# Side-chain swaps in a minibinder for an actinomycete polyketide cyclase

The target is a polyketide cyclase / dehydrase and lipid transport protein from Actinomycetes, or possibly one domain of it.

Target sequence: MSHFEITRMTEIDAPLDRVHALVNTLREWERWSPWQDADPDMRQDYSGPASGEGATMHWAGNAKAGEGIMRIVSSAPHLIQVGLTFLKPFKAENTVAFTLEPLGAGEGAGANGDGTRVMWTMTGEQTWFERLMFRVMSMERRLAADFDKGLARLKAEAEAG

Starting binder sequence: MITKEELLEIIKEFNDFKRSVFEYLLENGDEGSLEMLEEYFDVFKRAKKFIKELIIEFLKENQ

Modelled complex:
């Protein structure tokens, strides 16, 4: 077994509470998630609370989008953890964390003097085979690109509101 | 050092992975999925190459 970690970061000119709400509410992900592009018509079924711990979304789309489950496992003011369970075409489980830090005045805060640093981290444990497939499929590079796209969209969404 | 048991498990997982991908495409794919089929065959080819290299290394170290 080996451990992997991918972390990307952005700084957003919006209050922490605004950014937190967009991450903590799974329906809001439709507005910024990089993975929405895989199948614009994919089925997304929401269950559990509207936001926070226990909020759950089951997606099922075309062959490219596949099928899986997203669940907020824990939610705190500065840390939101999301479990990702991929079901089709093949099974995988990953943990995602969003770490939120306030940016004070003079730290690149926006027009209102408030800003938020967001770190999007994905971690997991891998068997020999899973590490092989991760390398063969260039998953680290692909995930990093997806995270950057998602963070850019999250930034745009948070700053518009 | 990879063990014989670990190597056999990798081979089993690779075969299970291939079957799962083919079953999914045959049940849910369409003509628009031909590009994905080619991508998966390339993935399989690369994975086979790495597994072959692991087997060769195992055999050399256990001569």
């Amino acid at each position: 077994m080996s451990h992997f970690e991918i972390t990307r970061m952005t700084e957003i000119d919006a209050p922490l509470d605004r950014v937190h709400a967009l991450v903590n509410t799974l329906r809001e992900w439709e507005r910024w998630s990089p993975w929405q592009d895989a199948d614009p018509d994919m089925r997304q079924d929401y269950s559990g609370p509207a936001s926070g711990e226990g909020a759950t979304m089951h997606w099922a789309g075309n062959a490219k989008a596949g099928e899986g489950i997203m669940r907020i496992v824990s939610s705190a003011p500065h840390l939101i953890q999301v479990g990702l369970t991929f079901l089709k075409p093949f099974k995988a489980e990953n943990t995602v964390a969003f770490t939120l830090e306030p940016l004070g005045a003079g730290e690149g805060a926006g027009a209102n003097g408030d800003g938020t640093r967001v770190m999007w981290t994905m971690t997991g444990e891998q068997t020999w085979f899973e590490r092989l497939m991760f390398r063969v499929m260039s998953m680290e590079r692909r995930l990093a690109a997806d995270f950057d796209k998602g963070l850019a969209r999250l930034k745009a969404e948070a700053e518009a509101g | 050092m990879i063990t014989k048991e670990e190597l056999l498990e990798i081979i089993k997982e690779f075969n299970d992975f291939k079957r799962s991908v083919f079953e999914y495409l045959l049940e849910n794919g369409d003509e628009g999925s031909l590009e994905m089929l080619e991508e998966y065959f390339d993935v399989f080819k690369r994975a086979k190459k790495f597994i072959k290299e692991l087997i060769i290394e195992f055999l050399k170290e256990n001569q």

All structures and binding effects described here are computed estimates, which only experiments could confirm.

## Trial 1

In the binder's first helix, Glu13 was changed to Asp and Phe17 to Val. The predicted effect was negative, and the starting design was kept.

Glu13 had rested against the target's Phe129, while Phe17 had nestled among target residues Phe90, Phe129 and Met133. The variant could not be placed on the target with confidence, so its contacts are unknown. Both swaps shortened a side chain, which may have left this hydrophobic patch poorly covered.

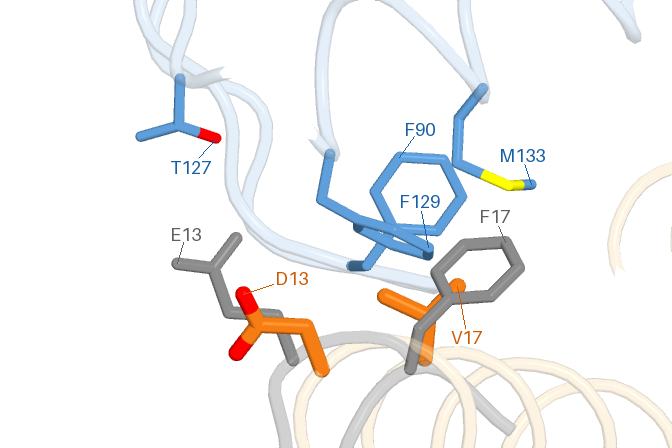
Phe17 to Val and Glu13 to Asp near target Phe90, Thr127, Phe129 and Met133, with old side chains in gray, new ones in orange and target residues in blue. Only one of the repeated predictions is pictured each time, with dashes for its possible hydrogen bonds; a bond that most other predictions lack is treated as absent in the text.

## Trial 2

Ile2, near the binder's N-terminus, was swapped to Leu, and Tyr24 in the first helix to Trp. This variant was predicted to bind better and became the best design so far.

Ile2 had only grazed the target's Trp128, whereas Leu settled against it. Tyr24 had lain against target loop residues Ala63 and Pro89 and strand residue Lys88, with a hydrogen bond to the backbone of Asn62. Trp stayed on that surface, extended to Gly66 and bonded to the Ala63 backbone instead. An indole offers a broader face while still donating a hydrogen bond, which plausibly suits this site, though either swap could have supplied the gain.

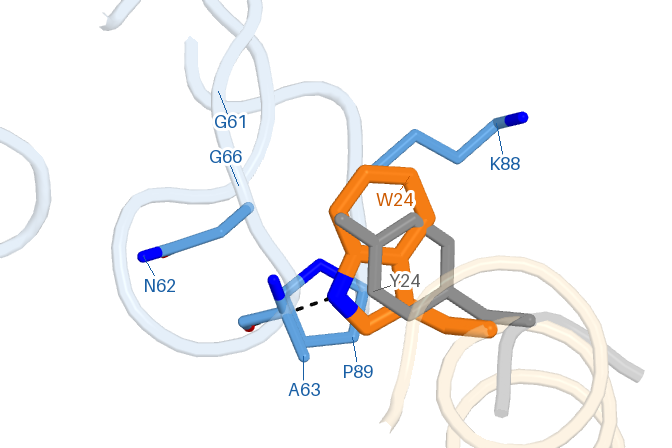
Tyr24 to Trp beside target Gly61, Asn62, Ala63, Gly66, Lys88 and Pro89.

## Trial 3

The binder's Met1 became Ser, and Ile10 in the first helix became Met. Predicted affinity was higher, and both swaps were carried forward.

Neither residue at position 1 made lasting contact with the target. Ile10 had reached only Trp128, but Met also met Phe129 and Leu132 on the same target helix. Its long, flexible chain could probably fit where branched Ile could not, making it the likelier contributor. Binder Glu13 also came against the target's Thr127, although it now sat near the like charge of Glu130.

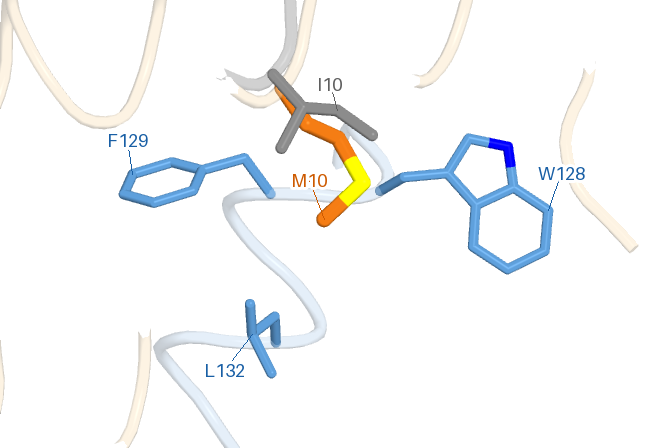
Ile10 to Met with target Trp128, Phe129 and Leu132.

## Trial 4

Changing the binder's Leu2 to Arg and Leu25 in the first helix to Met was predicted to be damaging. Neither swap was kept.

Arg still lay against the target's Trp128, and Met25, like Leu, only brushed Ala63. The losses appeared in the binder's second helix, where Phe50 left target Val136 and Ile51 left target Leu132. The binder may have shifted slightly, but the contacts at the swapped positions do not explain the result.

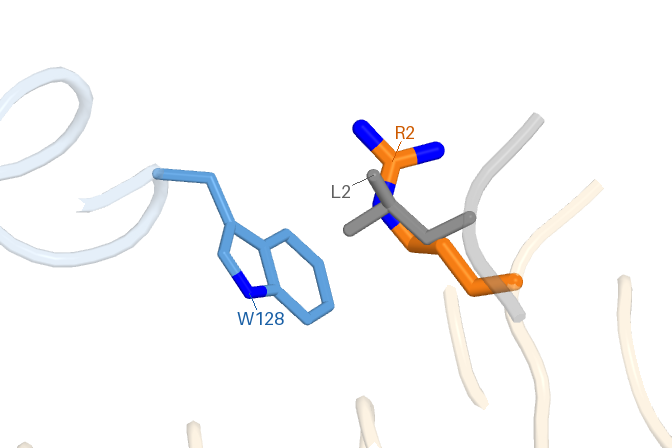
Leu2 to Arg next to target Trp128.

## Trial 5

Met10 was swapped to Trp and Ser20 to Met, both in the binder's first helix. The predicted effect was strongly negative, leaving the design from trial 3 in place.

Trp10 held on to the target's Trp128 but gave up Phe129 and Leu132. Binder Leu2 also lost Trp128, and binder Glu13 lost its hydrogen bond and packing with Thr127. There were gains elsewhere. Ser20 had merely skimmed target Pro89, whereas Met20 reached Phe90, as did binder Val21. Binder Asn28 met Ala63, and binder Glu39 formed a salt bridge with Arg142. These did not compensate, perhaps because the rigid indole displaced the start of the helix.

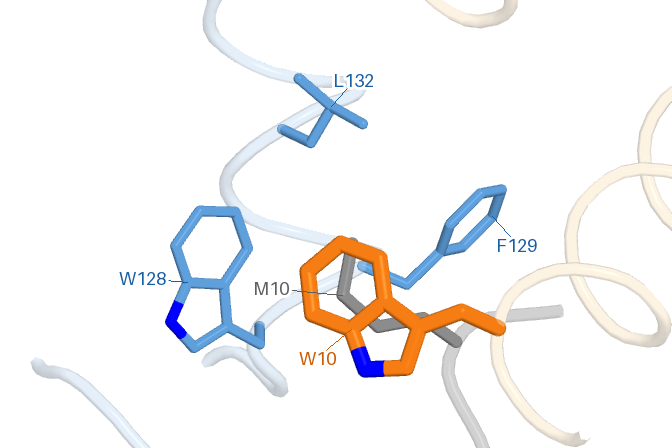
Met10 to Trp with target Trp128, Phe129 and Leu132.

## Trial 6

Phe14 in the binder's first helix became Ser, and Ala47 in the second became Met. The variant was predicted to bind far worse and was set aside.

Phe14 had leaned on the target's Phe129, which Ser scarcely reached. Ala47 had only lightly touched target Leu132, Met133 and Val136, while Met pressed against Phe129, Leu132 and Met133. Binder Glu13 lost its hold on Thr127. Met47 apparently could not stand in for the missing aromatic ring, and it may itself have crowded the interface.

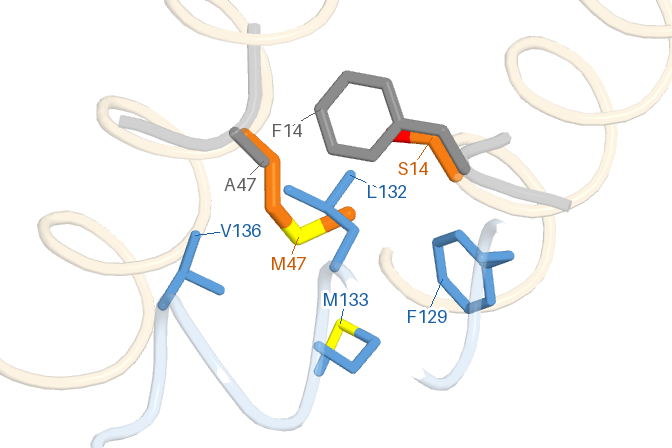
Ala47 to Met and Phe14 to Ser near target Phe129, Leu132, Met133 and Val136.

## Trial 7

Along the binder's first helix, Glu6 was changed to Trp and Phe17 to Tyr. Predicted affinity was lower than for the best design so far, which was retained.

Glu6 had both touched and hydrogen-bonded to the target's Trp128, and Trp preserved only the packing. Tyr17 had the same target neighbours as Phe but brought a hydroxyl into their nonpolar surroundings, a possible cost. Binder Leu2 also slipped off Trp128, and binder Met10 off Leu132.

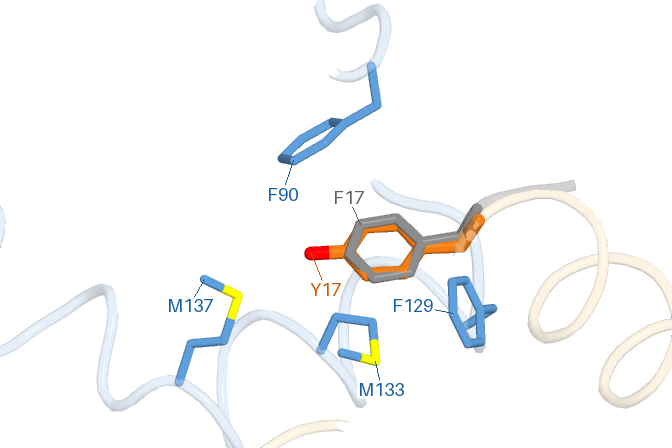
Phe17 to Tyr among target Phe90, Phe129, Met133 and Met137.

## Trial 8

Met10 to Trp was tried again, now with Val43 to Met in the binder's second helix. The pair was predicted to be severely damaging and was dropped.

Met10 had spanned the target's Trp128, Phe129 and Leu132, and Val43 had sat against Val136 and Met137. No reliable binding arrangement emerged for the variant. This second large setback with Trp10 suggested that the site cannot take such bulk, though each time another swap was present.

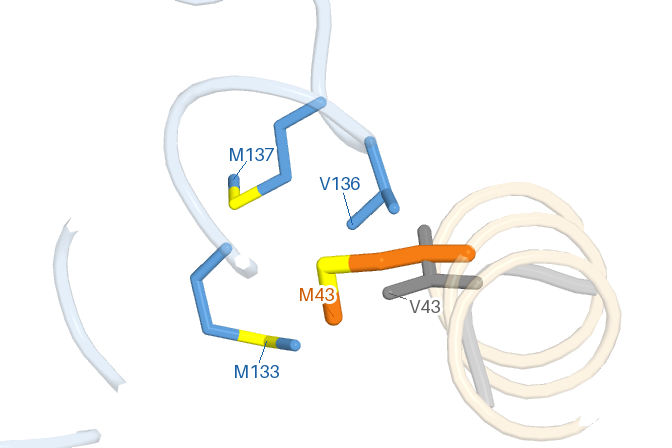
Val43 to Met near target Met133, Val136 and Met137.

## Trial 9

The binder's Leu2 was replaced by Phe, and Arg46 in the second helix by Tyr. These swaps were predicted to be tolerated, with essentially no change, and were not adopted.

Phe2 lost steady contact with the target's Trp128. Arg46 had lain against target Val136 and hydrogen-bonded to its backbone, and Tyr traded that bond for contact with Leu132. Elsewhere, binder Met10 lost Phe129 and Leu132, binder Glu13 moved its hydrogen bond from Thr127 to Trp128, and binder Asn28 and Glu39 gained Ala63 and Met137, respectively. Gains and losses may simply have balanced.

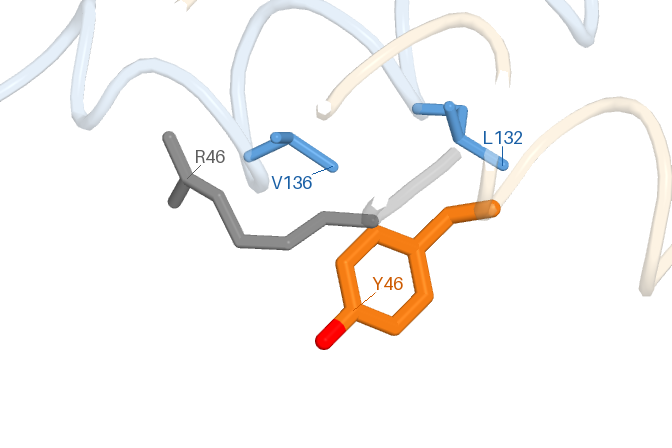
Arg46 to Tyr beside target Leu132 and Val136.

## Trial 10

Ser20 in the binder's first helix became Asn, and Phe50 in the second became Glu. The predicted effect was positive, making this the best design so far.

Asn20, like Ser, hardly reached the target's Pro89. Phe50 had lain across target Leu132, Arg135 and Val136. Glu kept the Leu132 contact and formed a salt bridge with Arg135, while binder Ile51 lost touch with Leu132. At the edge of a hydrophobic patch, pairing with a charge can be worth more than extra nonpolar contact, and that is the likeliest explanation here.

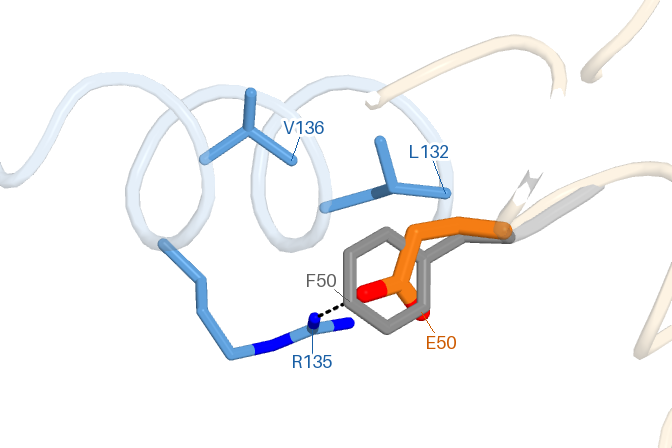
Phe50 to Glu with target Leu132, Arg135 and Val136.

## Trial 11

Asn28, late in the binder's first helix, was swapped to Lys, and Gly32, early in the second, to Thr. The changes were predicted to be advantageous, and both were kept.

Asn28 had only brushed the target's Ala63. The longer Lys ran along Asn62 and Ala63 and hydrogen-bonded to the backbone of Gly61. Gly32 had made no steady contact, whereas Thr met target Asn62, Ala63 and Lys64. Loops often expose backbone groups that a polar side chain can engage. Both swaps added to the grip on this one, so the credit cannot be divided.

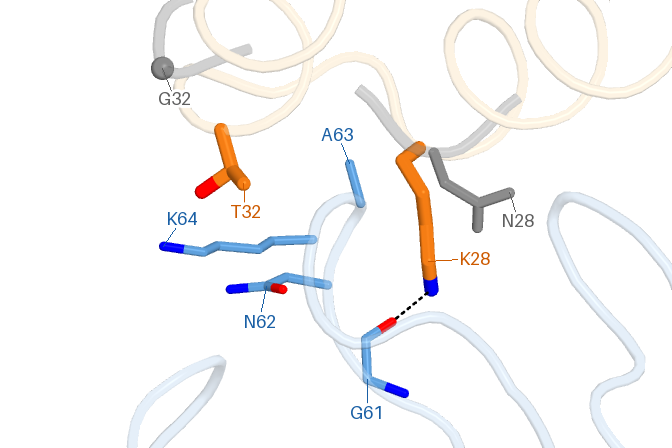
Asn28 to Lys and Gly32 to Thr along target Gly61, Asn62, Ala63 and Lys64.

## Trial 12

In the binder's second helix, Ala47 was changed to His and Glu50 back to Phe. Predicted affinity was much lower, so the design from trial 11 stood.

Phe50 still touched the target's Leu132 but could not form the salt bridge with Arg135. His47 pressed on Leu132, which Ala had only skimmed. Farther away, binder Glu6 lost Trp128 altogether and binder Met10 lost Phe129. Together with trial 6, this hinted that position 47 should stay small, although the missing salt bridge may also have mattered.

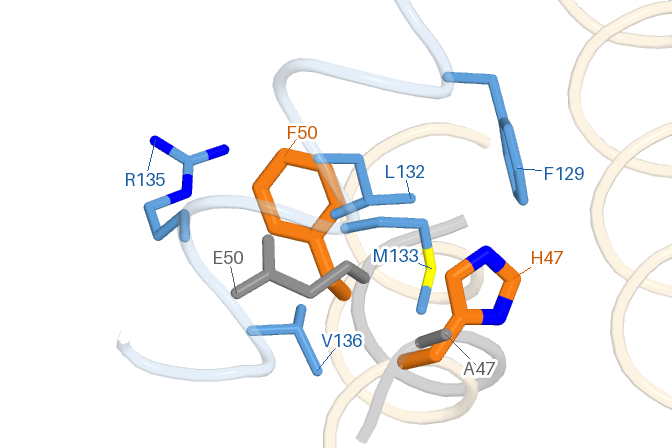
Ala47 to His and Glu50 to Phe near target Phe129, Leu132, Met133, Arg135 and Val136.

## Trial 13

Glu6 in the binder's first helix became Met, and Met36 in the second became Leu. The variant was predicted to bind about equally well and was not carried forward.

Leu36 lay against the target's Ala63 and Lys64 just as Met had. Met6 stayed on target Trp128 without the hydrogen bond, while binder Leu2 lost Trp128 and binder Met10 lost Leu132. The bond from Glu6 therefore seemed dispensable, at least with a long, flexible replacement.

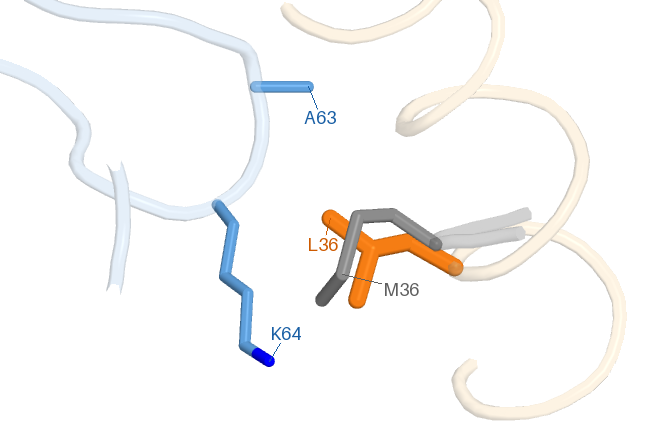
Met36 to Leu beside target Ala63 and Lys64.

## Trial 14

Two side chains in the binder's first helix were shortened, Glu6 to Asp and Met10 to Ala. This was predicted to be damaging, and the best design so far was unchanged.

Asp6 lost the hydrogen bond to the target's Trp128 and scarcely touched it. Ala10 kept Trp128 but fell short of Phe129 and Leu132. A new contact between binder Leu54 and Trp128 did not make up the difference. Both positions probably benefit from reach, and at position 10 Met appeared to offer it without the bulk of Trp.

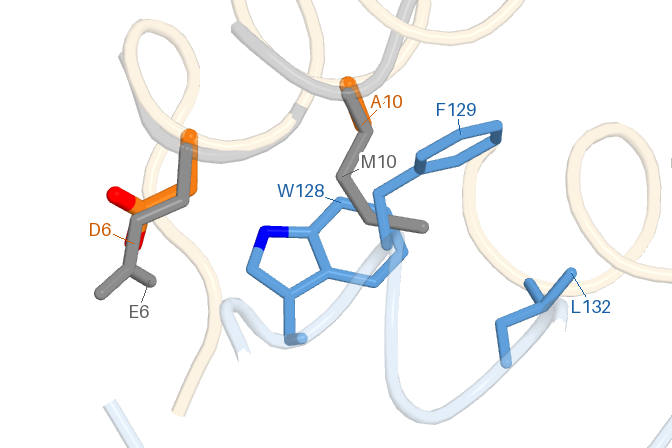
Met10 to Ala and Glu6 to Asp with target Trp128, Phe129 and Leu132.

## Trial 15

Phe17 in the binder's first helix was enlarged to Trp, and Val43 in the second to Met. The predicted effect was sharply negative, and both swaps were discarded.

Trp17 still met the target's Phe90, Phe129 and Met133, and Met43, like Val, touched Met137. These unchanged contacts do not account for the drop. Crowding is one possibility, since Met43 had also featured in the large setback of trial 8.

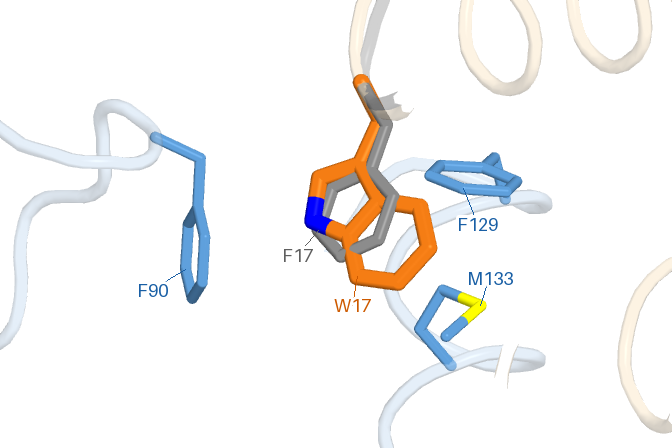
Phe17 to Trp among target Phe90, Phe129 and Met133.

## Trial 16

The binder's Leu2 was returned to Ile, and Leu54 in the second helix was swapped to Lys. The variant was predicted to bind worse and was not kept.

Ile2 lost steady contact with the target's Trp128, and Lys54 lost the faint contact that Leu had made with Leu132. Binder Glu6 also left Trp128, and binder Met10 left Phe129. Binder Glu13 gained a hydrogen bond to Trp128, and binder Glu39 gained contact with Met137 and a salt bridge with Arg142. The binder may have settled less favorably, though neither swap can be singled out.

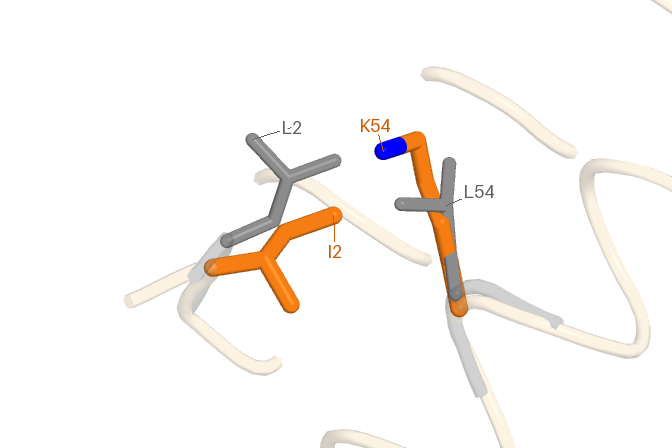
Leu2 to Ile and Leu54 to Lys, with the earlier binder superimposed on the new pose and no target residue near enough to be drawn.

## What this target wants from a binder

The best design overall came from trial 11 and combined the swaps of trials 2, 3, 10 and 11. It was predicted to bind far better than the starting design, with a confidently modelled interface.

Final binder sequence: SLTKEELLEMIKEFNDFKRNVFEWLLEKGDETSLEMLEEYFDVFKRAKKEIKELIIEFLKENQ

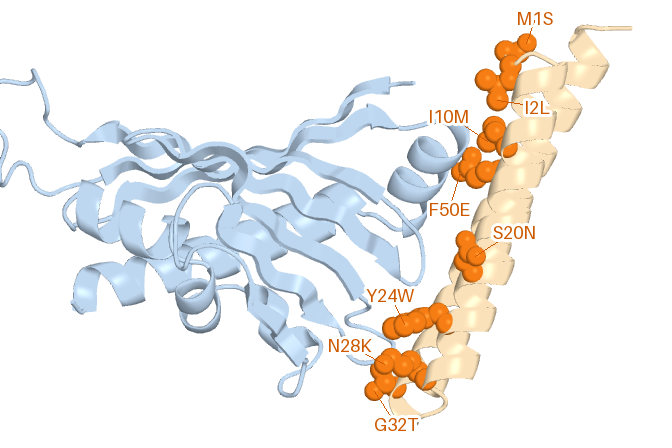
The final complex, with the target in pale blue, the binder in pale orange and side chains that differ from the start as orange spheres.

The predictions favor close-fitting hydrophobic side chains against the target's helical surface from Trp128 to Met137 and the adjoining Phe90. On the binder, that means flexible Met at position 10, Phe at 14 and 17, and compact Val43 and Ala47. Around the target's Trp128, they favor binder Leu2 and a long side chain at position 6, either Glu or Met. Binder Glu13 adds a hydrogen bond to Thr127, and Arg46 rests on Val136. At the edge of the patch, they favor an acidic residue at binder position 50, paired with the target's Arg135.

At the target loop from Gly61 to Gly66, the predictions favor binder Trp24 and Lys28, which combine packing with hydrogen bonds to the backbone. Thr32 and Met or Leu at position 36 complete the binder's cover of that loop.

The predictions disfavor Trp or Ala at binder position 10, Ser at 14, Val, Tyr or Trp at 17, and larger residues at 43 and 47. Every swap was tested alongside another, so these preferences remain inferences. Taken together, they favor matching size and charge at the hydrophobic patch and extending contact along the loop.